# Shaping a minibinder against ribosomal protein uL10

Target, large ribosomal subunit protein uL10 from Crocosphaera subtropica: MGRTRENKATVIADLKELLSEAQLGMVIDYQGLSVAEITELRNRLRPSGAICKVTKNTLMEQAITGDEAWEPMTNFLKGSSAFVLVKDDVGSAVRAYQSFKKDTKKTEFRGGVMQGQALNEDQVKAIADLPSKEELIGQVAGAINSIATKLAVGVNEVPTSIGRGINDIPNSLGRVMAAMAAKEEGNG

Starting binder, 64 residues: SEEEKKEVIKQLKEVHPKYRAKLYKEYKRDIKKNPSESVSSKYKLKFMVMYNMFKKLIEEVKAQ

The predicted pose of the binder on its target:
Amino acid sequence: MGRTRENKATVIADLKELLSEAQLGMVIDYQGLSVAEITELRNRLRPSGAICKVTKNTLMEQAITGDEAWEPMTNFLKGSSAFVLVKDDVGSAVRAYQSFKKDTKKTEFRGGVMQGQALNEDQVKAIADLPSKEELIGQVAGAINSIATKLAVGVNEVPTSIGRGINDIPNSLGRVMAAMAAKEEGNG
Amino acid sequence: SEEEKKEVIKQLKEVHPKYRAKLYKEYKRDIKKNPSESVSSKYKLKFMVMYNMFKKLIEEVKAQ
Repeated sequence: MGRTRENKATVIADLKELLSEAQLGMVIDYQGLSVAEITELRNRLRPSGAICKVTKNTLMEQAITGDEAWEPMTNFLKGSSAFVLVKDDVGSAVRAYQSFKKDTKKTEFRGGVMQGQALNEDQVKAIADLPSKEELIGQVAGAINSIATKLAVGVNEVPTSIGRGINDIPNSLGRVMAAMAAKEEGNG
Repeated sequence: SEEEKKEVIKQLKEVHPKYRAKLYKEYKRDIKKNPSESVSSKYKLKFMVMYNMFKKLIEEVKAQ
């Protein structure tokens, strides 16, 4: 039997690495889920890049000890815990979990943590209303196509004009964007 | 490809204010109905997450 301390240290180190990259951590009760169902949850989370980690509460407790950003998770470390750790696409990850919960009706949400703040289920559900990464990319692609169509109709197959017009969009917009960014950062 | 990156980033910066304005309209509506810390906290969270999402997406496009 290998040393329990060494196995614990490996798990704790893995958790700390995931936590250092995560924006959102969700704690759910996975009691009653089969291995197949946990695998399905992981599959649904994969497009968002979220990781579902099933581990002992005591190991997660050790991983978050001394970490002010994650210590609020302590309030949720009871029972059969699965930890959904989300790096970037938090809205998509929350929607994937909610869809899974709706389909299986077997999980219970205990709480979430984001930037040192504990979140209840309603607050986490509010994040699900935000656009996904794929939705934003799709809107940008649609907007670009609209610009290309407008230019094609107006240019009448003059490639030099199209190339110059698109590539020469003035940087005055950059000044507007900088002013808007400063306003947003100042107000928070 | 660099020109395409610049155009994608520009479009993201144009889309972000539209989502922010929509969220702000929802905030004004909800806070009028229930002027509570719970509503304020919820929208502060949503604004923060939205800002971070656009920021990270722009960073990803730059790294392409």

The site combines a hydrophobic stretch of the target (Met114, Leu119, Ile127 and Leu130) with a helix bearing Leu136, Ile137, Gln139 and Val140. Target Asp88, Asp129 and Lys133 add charges. The binder's first helix lies against the target helix, while its second runs from the hydrophobic stretch to target Lys133.

All structures and binding effects here are computed, with no experimental measurement behind them. Each step makes one or more swaps in the binder and is compared with the best design so far.

## Around target Asp88 and Val140

Step 1. Binder Lys56, on the second helix, forms a salt bridge with target Asp88. Does p.Lys56Met help or harm binding?

Prediction: Neither, really, so the starting design stays. In a shifted pose, methionine touches target Asp88, Val158 and Ile162. These contacts may offset the lost charge pair.

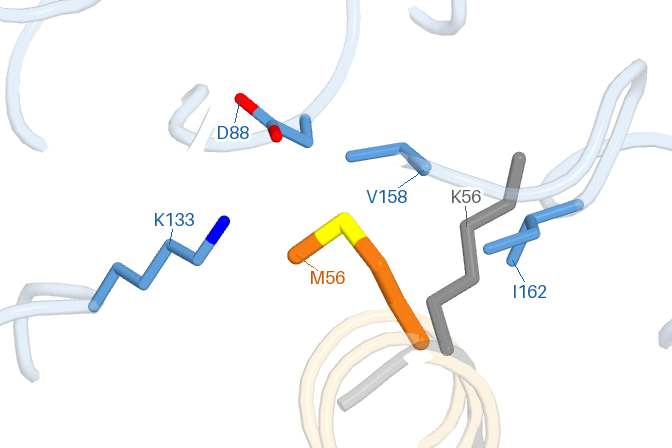
The p.Lys56Met swap near target Asp88, Lys133, Val158 and Ile162, with the old side chain gray, the new one orange and target residues blue. Throughout, dashed lines are the polar contacts of just the one model drawn; some don't hold up in repeat predictions, and the text doesn't count them.

Step 2. Binder Leu12, on the first helix, rests against target Val140. Does the p.Leu12Phe variant bind more tightly?

Prediction: Yes, it is expected to, and it becomes the best design so far. Phenylalanine keeps the Val140 contact. As the pose adjusts, binder Leu23 reaches target Leu130 and binder Met53 trades target Pro131 for Ser132, while binder Val8 leaves target Val140 and binder Tyr19 loses its hydrogen bond. The larger hydrophobic side chain may seat the helices better.

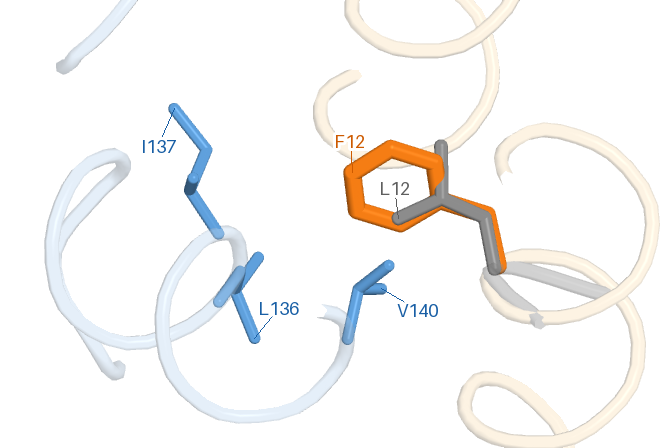
The p.Leu12Phe swap beside target Leu136, Ile137 and Val140.

## Along the binder's first helix

Step 3. Binder His16 has no lasting contact with the target. What follows from p.His16Val for target engagement?

Prediction: Probably much weaker engagement, so histidine stays. Valine finds no partner either. Binder Ser41 loses its hydrogen bond to target Gln123, while binder Tyr19 regains its bond to target Gln139. That trade does not explain so large a drop, though valine's low helix propensity could contribute.

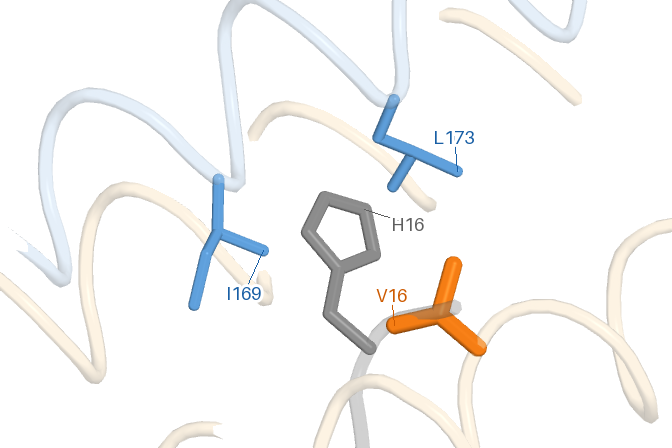
The p.His16Val swap with target Ile169 and Leu173.

Step 4. Binder Tyr19 lies against target Pro131, Leu136 and Gln139. What does p.Tyr19Asn do to the interaction?

Prediction: Nothing notable; the modelled interaction holds, and tyrosine stays. Asparagine gives up the ring's packing but hydrogen-bonds to target Gln139. That bond may compensate, even though the binder also loses contacts with target Lys87, Gln123 and Leu130.

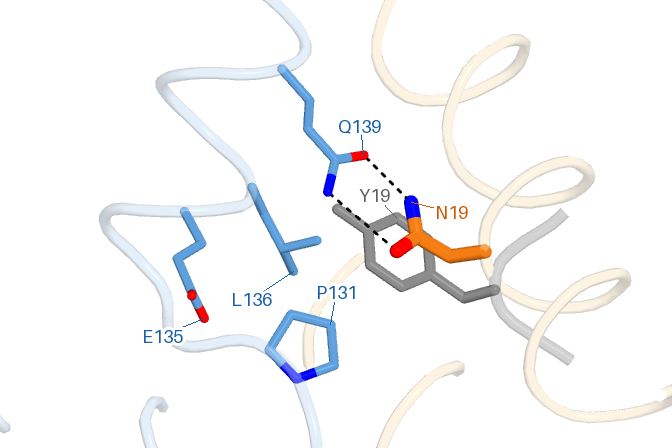
The p.Tyr19Asn swap among target Pro131, Glu135, Leu136 and Gln139.

Step 5. Binder Tyr24 touches target Met180, whereas binder Lys10, Lys13 and Glu14 have no regular target partners. Together, do p.Lys10His, p.Lys13Asn, p.Glu14Arg and p.Tyr24Glu help or harm?

Prediction: They harm computed binding, and the set is dropped. Binder His10 reaches target Ile162, but binder Glu24 loses the Met180 contact, and the other new side chains stay free. With the pose moving too, no single swap can be blamed.

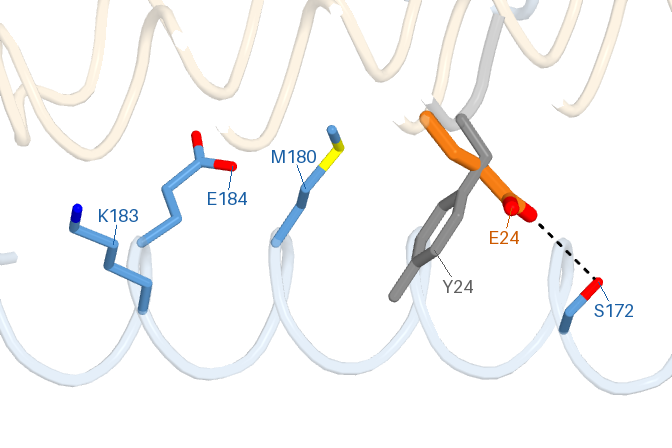
The p.Tyr24Glu swap with target Ser172, Met180, Lys183 and Glu184.

Step 6. Binder Lys10 makes no consistent target contact. Does the p.Lys10Arg variant bind more tightly than the best design so far?

Prediction: No, predicted binding is essentially unchanged, and lysine stays. Arginine also remains unpaired, so exchanging one positive side chain for another probably matters little here.

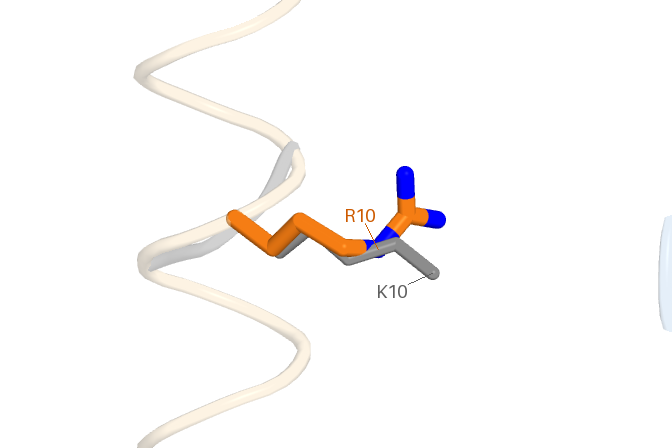
The p.Lys10Arg swap, with no target residue near enough to draw.

## Charge pairs on the second helix

Step 7. Binder Lys46 lies along target Ala126 and Leu130 and forms a salt bridge with target Asp129. How does p.Lys46His affect engagement?

Prediction: Probably far weaker engagement, and the swap is rejected. The variant cannot be placed reliably on the target, so its contacts are unknown. Histidine is shorter and mostly uncharged at neutral pH, and likely replaces neither lysine's flexible hydrocarbon stem nor its positive tip.

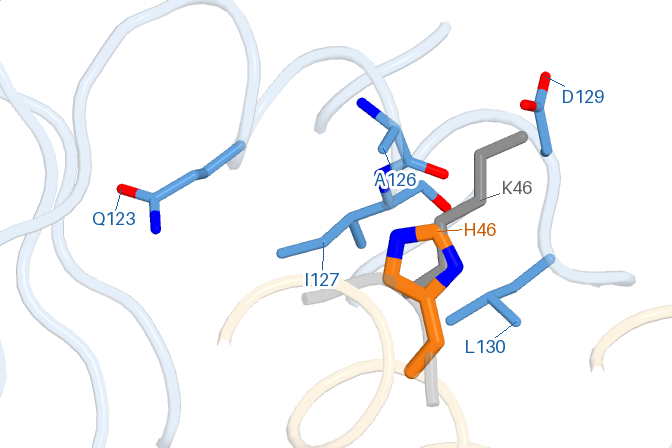
The p.Lys46His swap near target Ala126, Asp129 and Leu130.

Step 8. On the binder's first helix, Glu7 touches target Ile144 and Ala21 has no stable partner. Binder Phe54 meets target Leu136, and binder Glu60 pairs with target Lys133 while sitting near the like-charged Asp88. What do p.Glu7Val, p.Ala21Lys, p.Phe54Leu and p.Glu60Lys do to the interaction?

Prediction: They are expected to loosen it greatly, and none is kept. No dependable pose emerges. Binder Lys60 might repel target Lys133, and binder Leu54 offers less hydrophobic surface than the ring, but these effects cannot be separated from the other swaps.

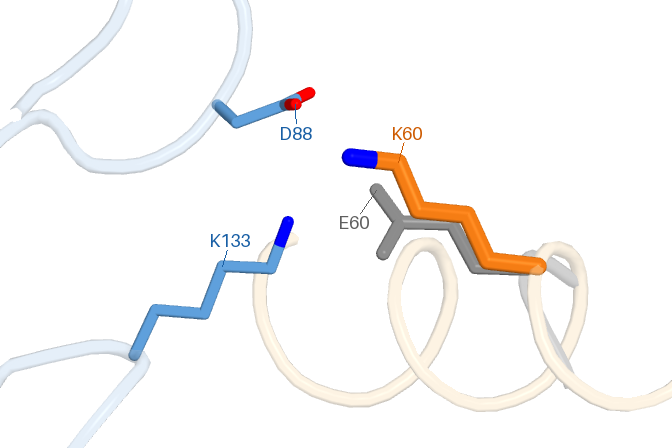
The p.Glu60Lys swap, laid onto the earlier pose, with target Asp88 and Lys133.

## Around target Gln139 and Leu119

Step 9. The ring of binder Tyr19 contacts target Pro131, Leu136 and Gln139. Does p.Tyr19Leu help or harm?

Prediction: It harms modelled binding, so tyrosine stays. Leucine only grazes those residues, and binder Leu23 leaves target Leu130. Since asparagine is tolerated, this position seems to need either broad packing or a polar group for target Gln139, and leucine supplies neither.

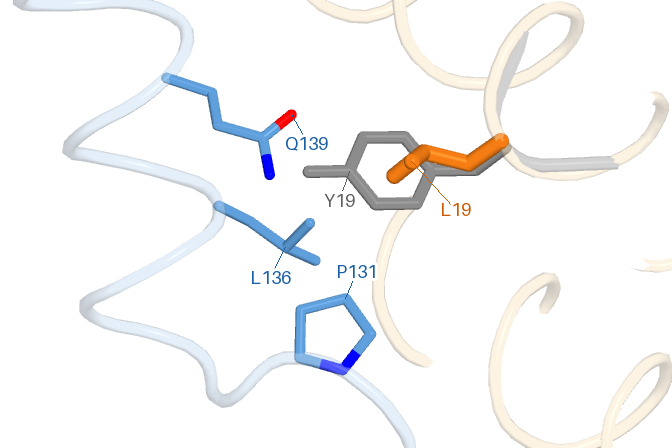
The p.Tyr19Leu swap beside target Pro131, Leu136 and Gln139.

Step 10. Binder Leu45, on the second helix, nestles among target Leu119, Gln123 and Ile127. Does p.Leu45Gln give tighter binding?

Prediction: No; computed binding is weaker, and leucine stays. Glutamine hydrogen-bonds to target Gln117 but abandons the old packing, and binder Met48 parts from target Met114. Despite some gains elsewhere, a polar bond appears a poor exchange for covering this hydrophobic patch.

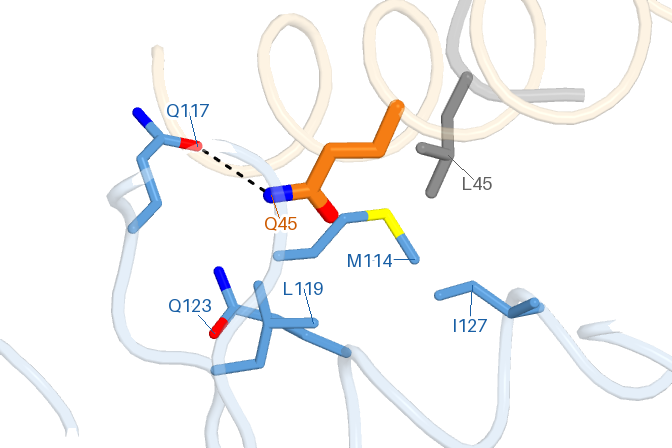
The p.Leu45Gln swap among target Met114, Gln117, Leu119, Gln123 and Ile127.

## The middle of the second helix

Step 11. Binder Tyr51 has no persistent target contact. What is the consequence of p.Tyr51Glu for engagement?

Prediction: Probably no change, and the swap is not carried forward. Glutamate makes no lasting contact either, and the shifted pose sheds some contact with target Lys87 and Leu130. Tolerance of such different chemistry suggests that this position lies outside the binding face.

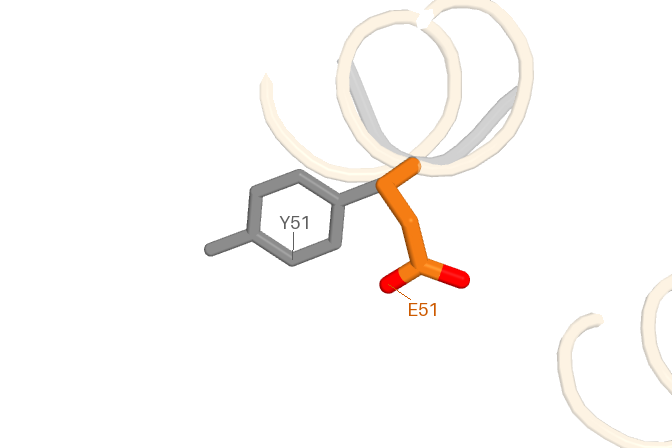
The p.Tyr51Glu swap, with no target residue within drawing range.

Step 12. Binder Met53 sits against target Ser132 and Leu136. What does p.Met53Tyr do to the interaction?

Prediction: It loosens the computed interaction sharply, so methionine stays. The resulting pose is too uncertain to read contacts from. A plausible reason is that a rigid, bulky ring cannot fit where a slender, flexible chain does.

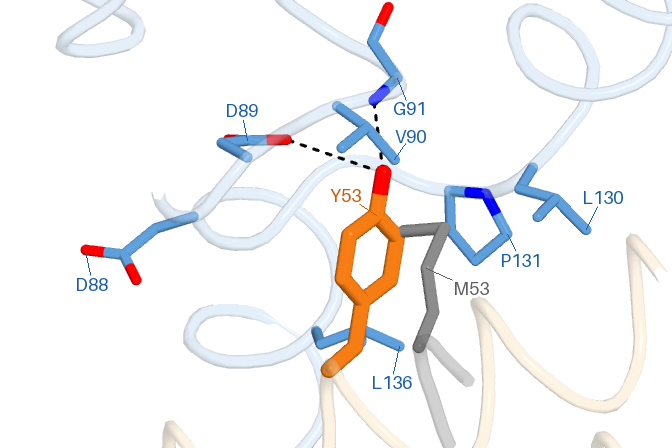
The p.Met53Tyr swap near target Asp88, Val90, Leu130, Pro131 and Leu136.

## Binder position 15, opposite target Gln139

Step 13. Binder Val15, on the first helix, just brushes target Gln139. Does p.Val15Leu help or harm?

Prediction: It helps predicted binding, and Leu15 joins Phe12 in the best design so far. Leucine settles against target Gln139, binder Phe12 reaches target Leu136, and binder Tyr19 recovers its hydrogen bond to target Gln139. The longer side chain probably closes a gap, and leucine also suits a helix better than valine.

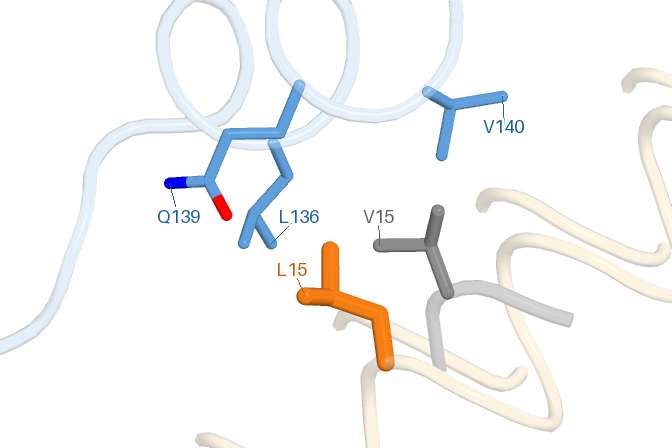
The p.Val15Leu swap beside target Leu136, Gln139 and Val140.

Step 14. Binder Leu15 now leans on target Gln139. Does the p.Leu15His variant bind more tightly?

Prediction: No; modelled binding is much weaker, and leucine stays. Histidine both touches and hydrogen-bonds to Gln139, yet binder Phe12, Tyr19 and Leu23 lose their packing against target Leu136, Gln139 and Leu130, respectively. The polar ring seems to disturb the surrounding fit more than its bond repays.

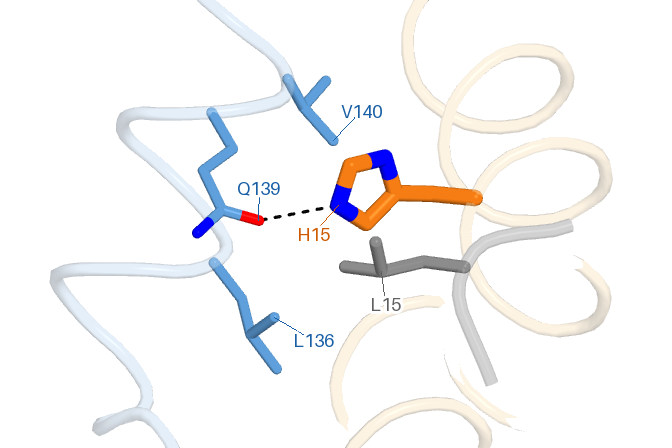
The p.Leu15His swap beside target Leu136, Gln139 and Val140.

## The target's C-terminal region and Asp88 loop

Step 15. Binder Glu4 and Tyr24 currently lack stable target contacts, and binder His16 skims target Val176 and Met180. Binder Lys56 touches target Gln23, hydrogen-bonds to the target's Lys87 backbone and pairs with its Asp88. How do p.Glu4Met, p.His16Tyr, p.Tyr24Leu and p.Lys56Met affect engagement?

Prediction: Probably weaker engagement, so the set is dropped. Binder Met4, Tyr16 and Leu24 reach target Ile144, Ile169 and Met180, respectively, while binder Met56 keeps lysine's neighbors without its polar bonds. Added hydrophobic contact is evidently no guarantee, and the contacts do not single out a cause.

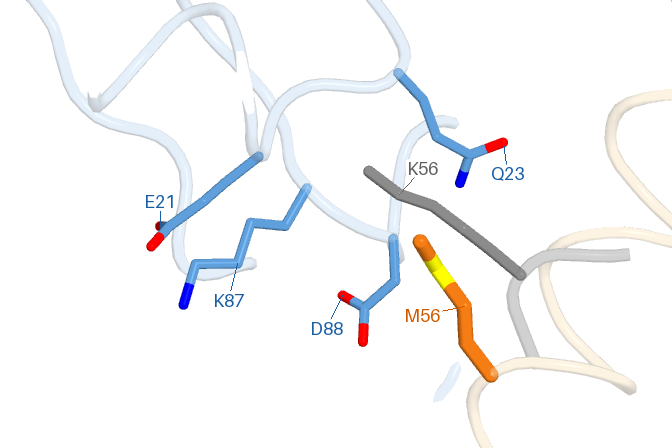
The p.Lys56Met swap with target Glu21, Gln23, Lys87 and Asp88.

Step 16. Binder Tyr24, on the first helix, still has no regular target partner. What does p.Tyr24Glu alone do to the interaction?

Prediction: Nothing notable; the interaction is expected to hold, and the best design so far is unchanged. Glutamate stays free too. This hints that the other swaps contribute to the loss in step 5, although the parent design differs.

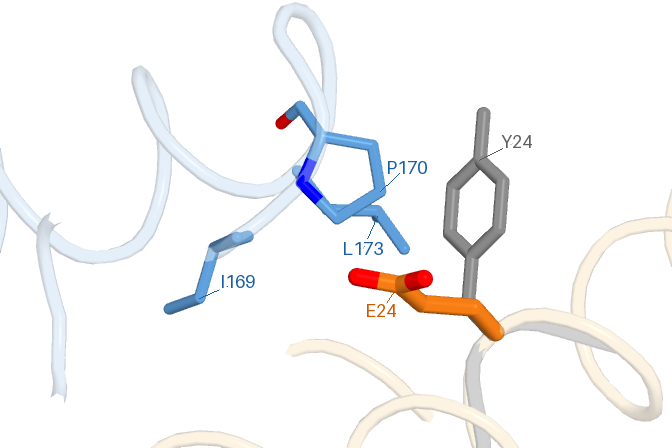
The p.Tyr24Glu swap with target Ile169, Pro170 and Leu173.

Step 17. Binder Arg20, also on the first helix, rests on target Val176 and Met180. Does p.Arg20Ser help or harm?

Prediction: Neither, really, and arginine stays. The short serine loses those contacts at no evident cost, suggesting that they add little to predicted binding.

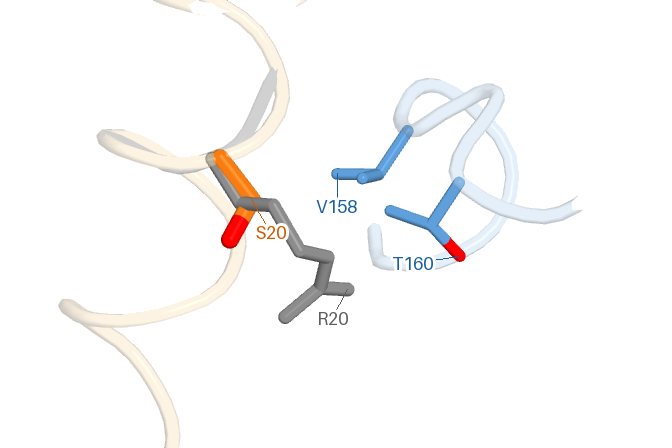
The p.Arg20Ser swap with target Val158 and Thr160.

Step 18. Binder Tyr24 and Phe47 make no lasting target contact, and binder Met53 touches target Leu136. Binder Lys56 meets target Gln23, bonds to the target's Lys87 backbone and forms a salt bridge with its Asp88. Do p.Tyr24Glu, p.Phe47Met, p.Met53Gln and p.Lys56Met together give tighter binding?

Prediction: Yes, computed binding is tighter, and all four are kept. Binder Gln53 retains the Leu136 contact and adds a hydrogen bond to the backbone of target Asp88. Binder Met56 lies against target Lys87 and Asp88, while binder Glu24 and Met47 remain unpaired. The swaps at 24 and 56 are each neutral alone, the latter in the starting design. That makes the new backbone bond a plausible explanation, but neither p.Met53Gln nor p.Phe47Met is tested separately, so the gain belongs to the set.

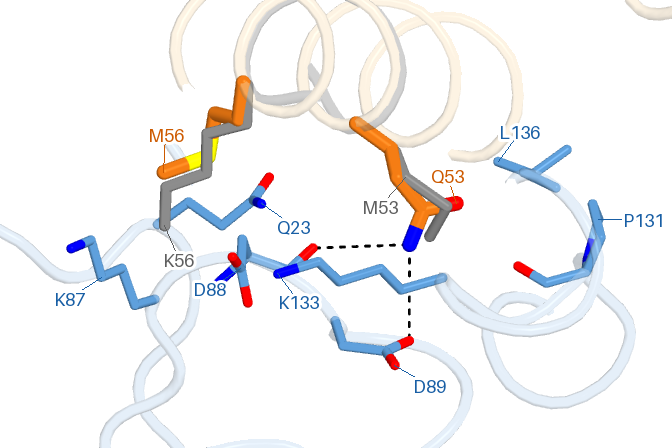
The p.Met53Gln and p.Lys56Met swaps near target Gln23, Lys87, Asp88 and Leu136.

## The whole interface

The best design overall comes from step 18: SEEEKKEVIKQFKELHPKYRAKLEKEYKRDIKKNPSESVSSKYKLKMMVMYNQFKMLIEEVKAQ

It carries p.Leu12Phe, p.Val15Leu, p.Tyr24Glu, p.Phe47Met, p.Met53Gln and p.Lys56Met. It is predicted to bind far better than the start, and its interface is modelled with confidence.

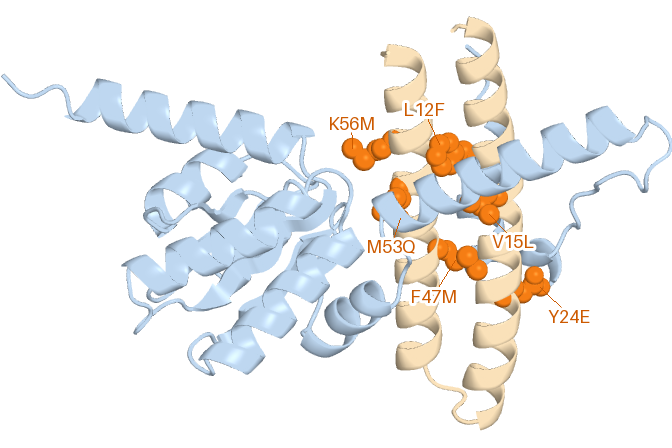
The final complex, with the target pale blue, the binder pale orange and side chains that differ from the start as orange spheres.

## What this target wants from a binder

The predictions favor a largely hydrophobic face on the binder's second helix. Its Leu45, Met48 and Val49 cover the patch around target Met114, Leu119 and Ile127, while its Met50, Phe54 and Leu57 gather around target Leu136. On the first helix, they favor phenylalanine at 12 against target Leu136, Ile137 and Val140, leucine at 15, and a residue at 19 that packs broadly or hydrogen-bonds to target Gln139.

They also favor keeping binder His16 and Lys46, although the lysine's salt bridge is absent from the final model, so its packing may matter as well as its charge. Binder position 53 appears to suit a slender, flexible chain, with glutamine able to reach the target's Asp88 backbone. Binder Ser41, Asn52 and Glu60 supply further polar links, none tested alone. Binder positions 10, 20, 24, 51 and 56 tolerate the single swaps tried.

In the binder, the predictions argue against histidine at 15 or 46, valine at 16, leucine at 19, glutamine at 45 and tyrosine at 53. New hydrogen bonds look most useful when the surrounding hydrophobic packing survives.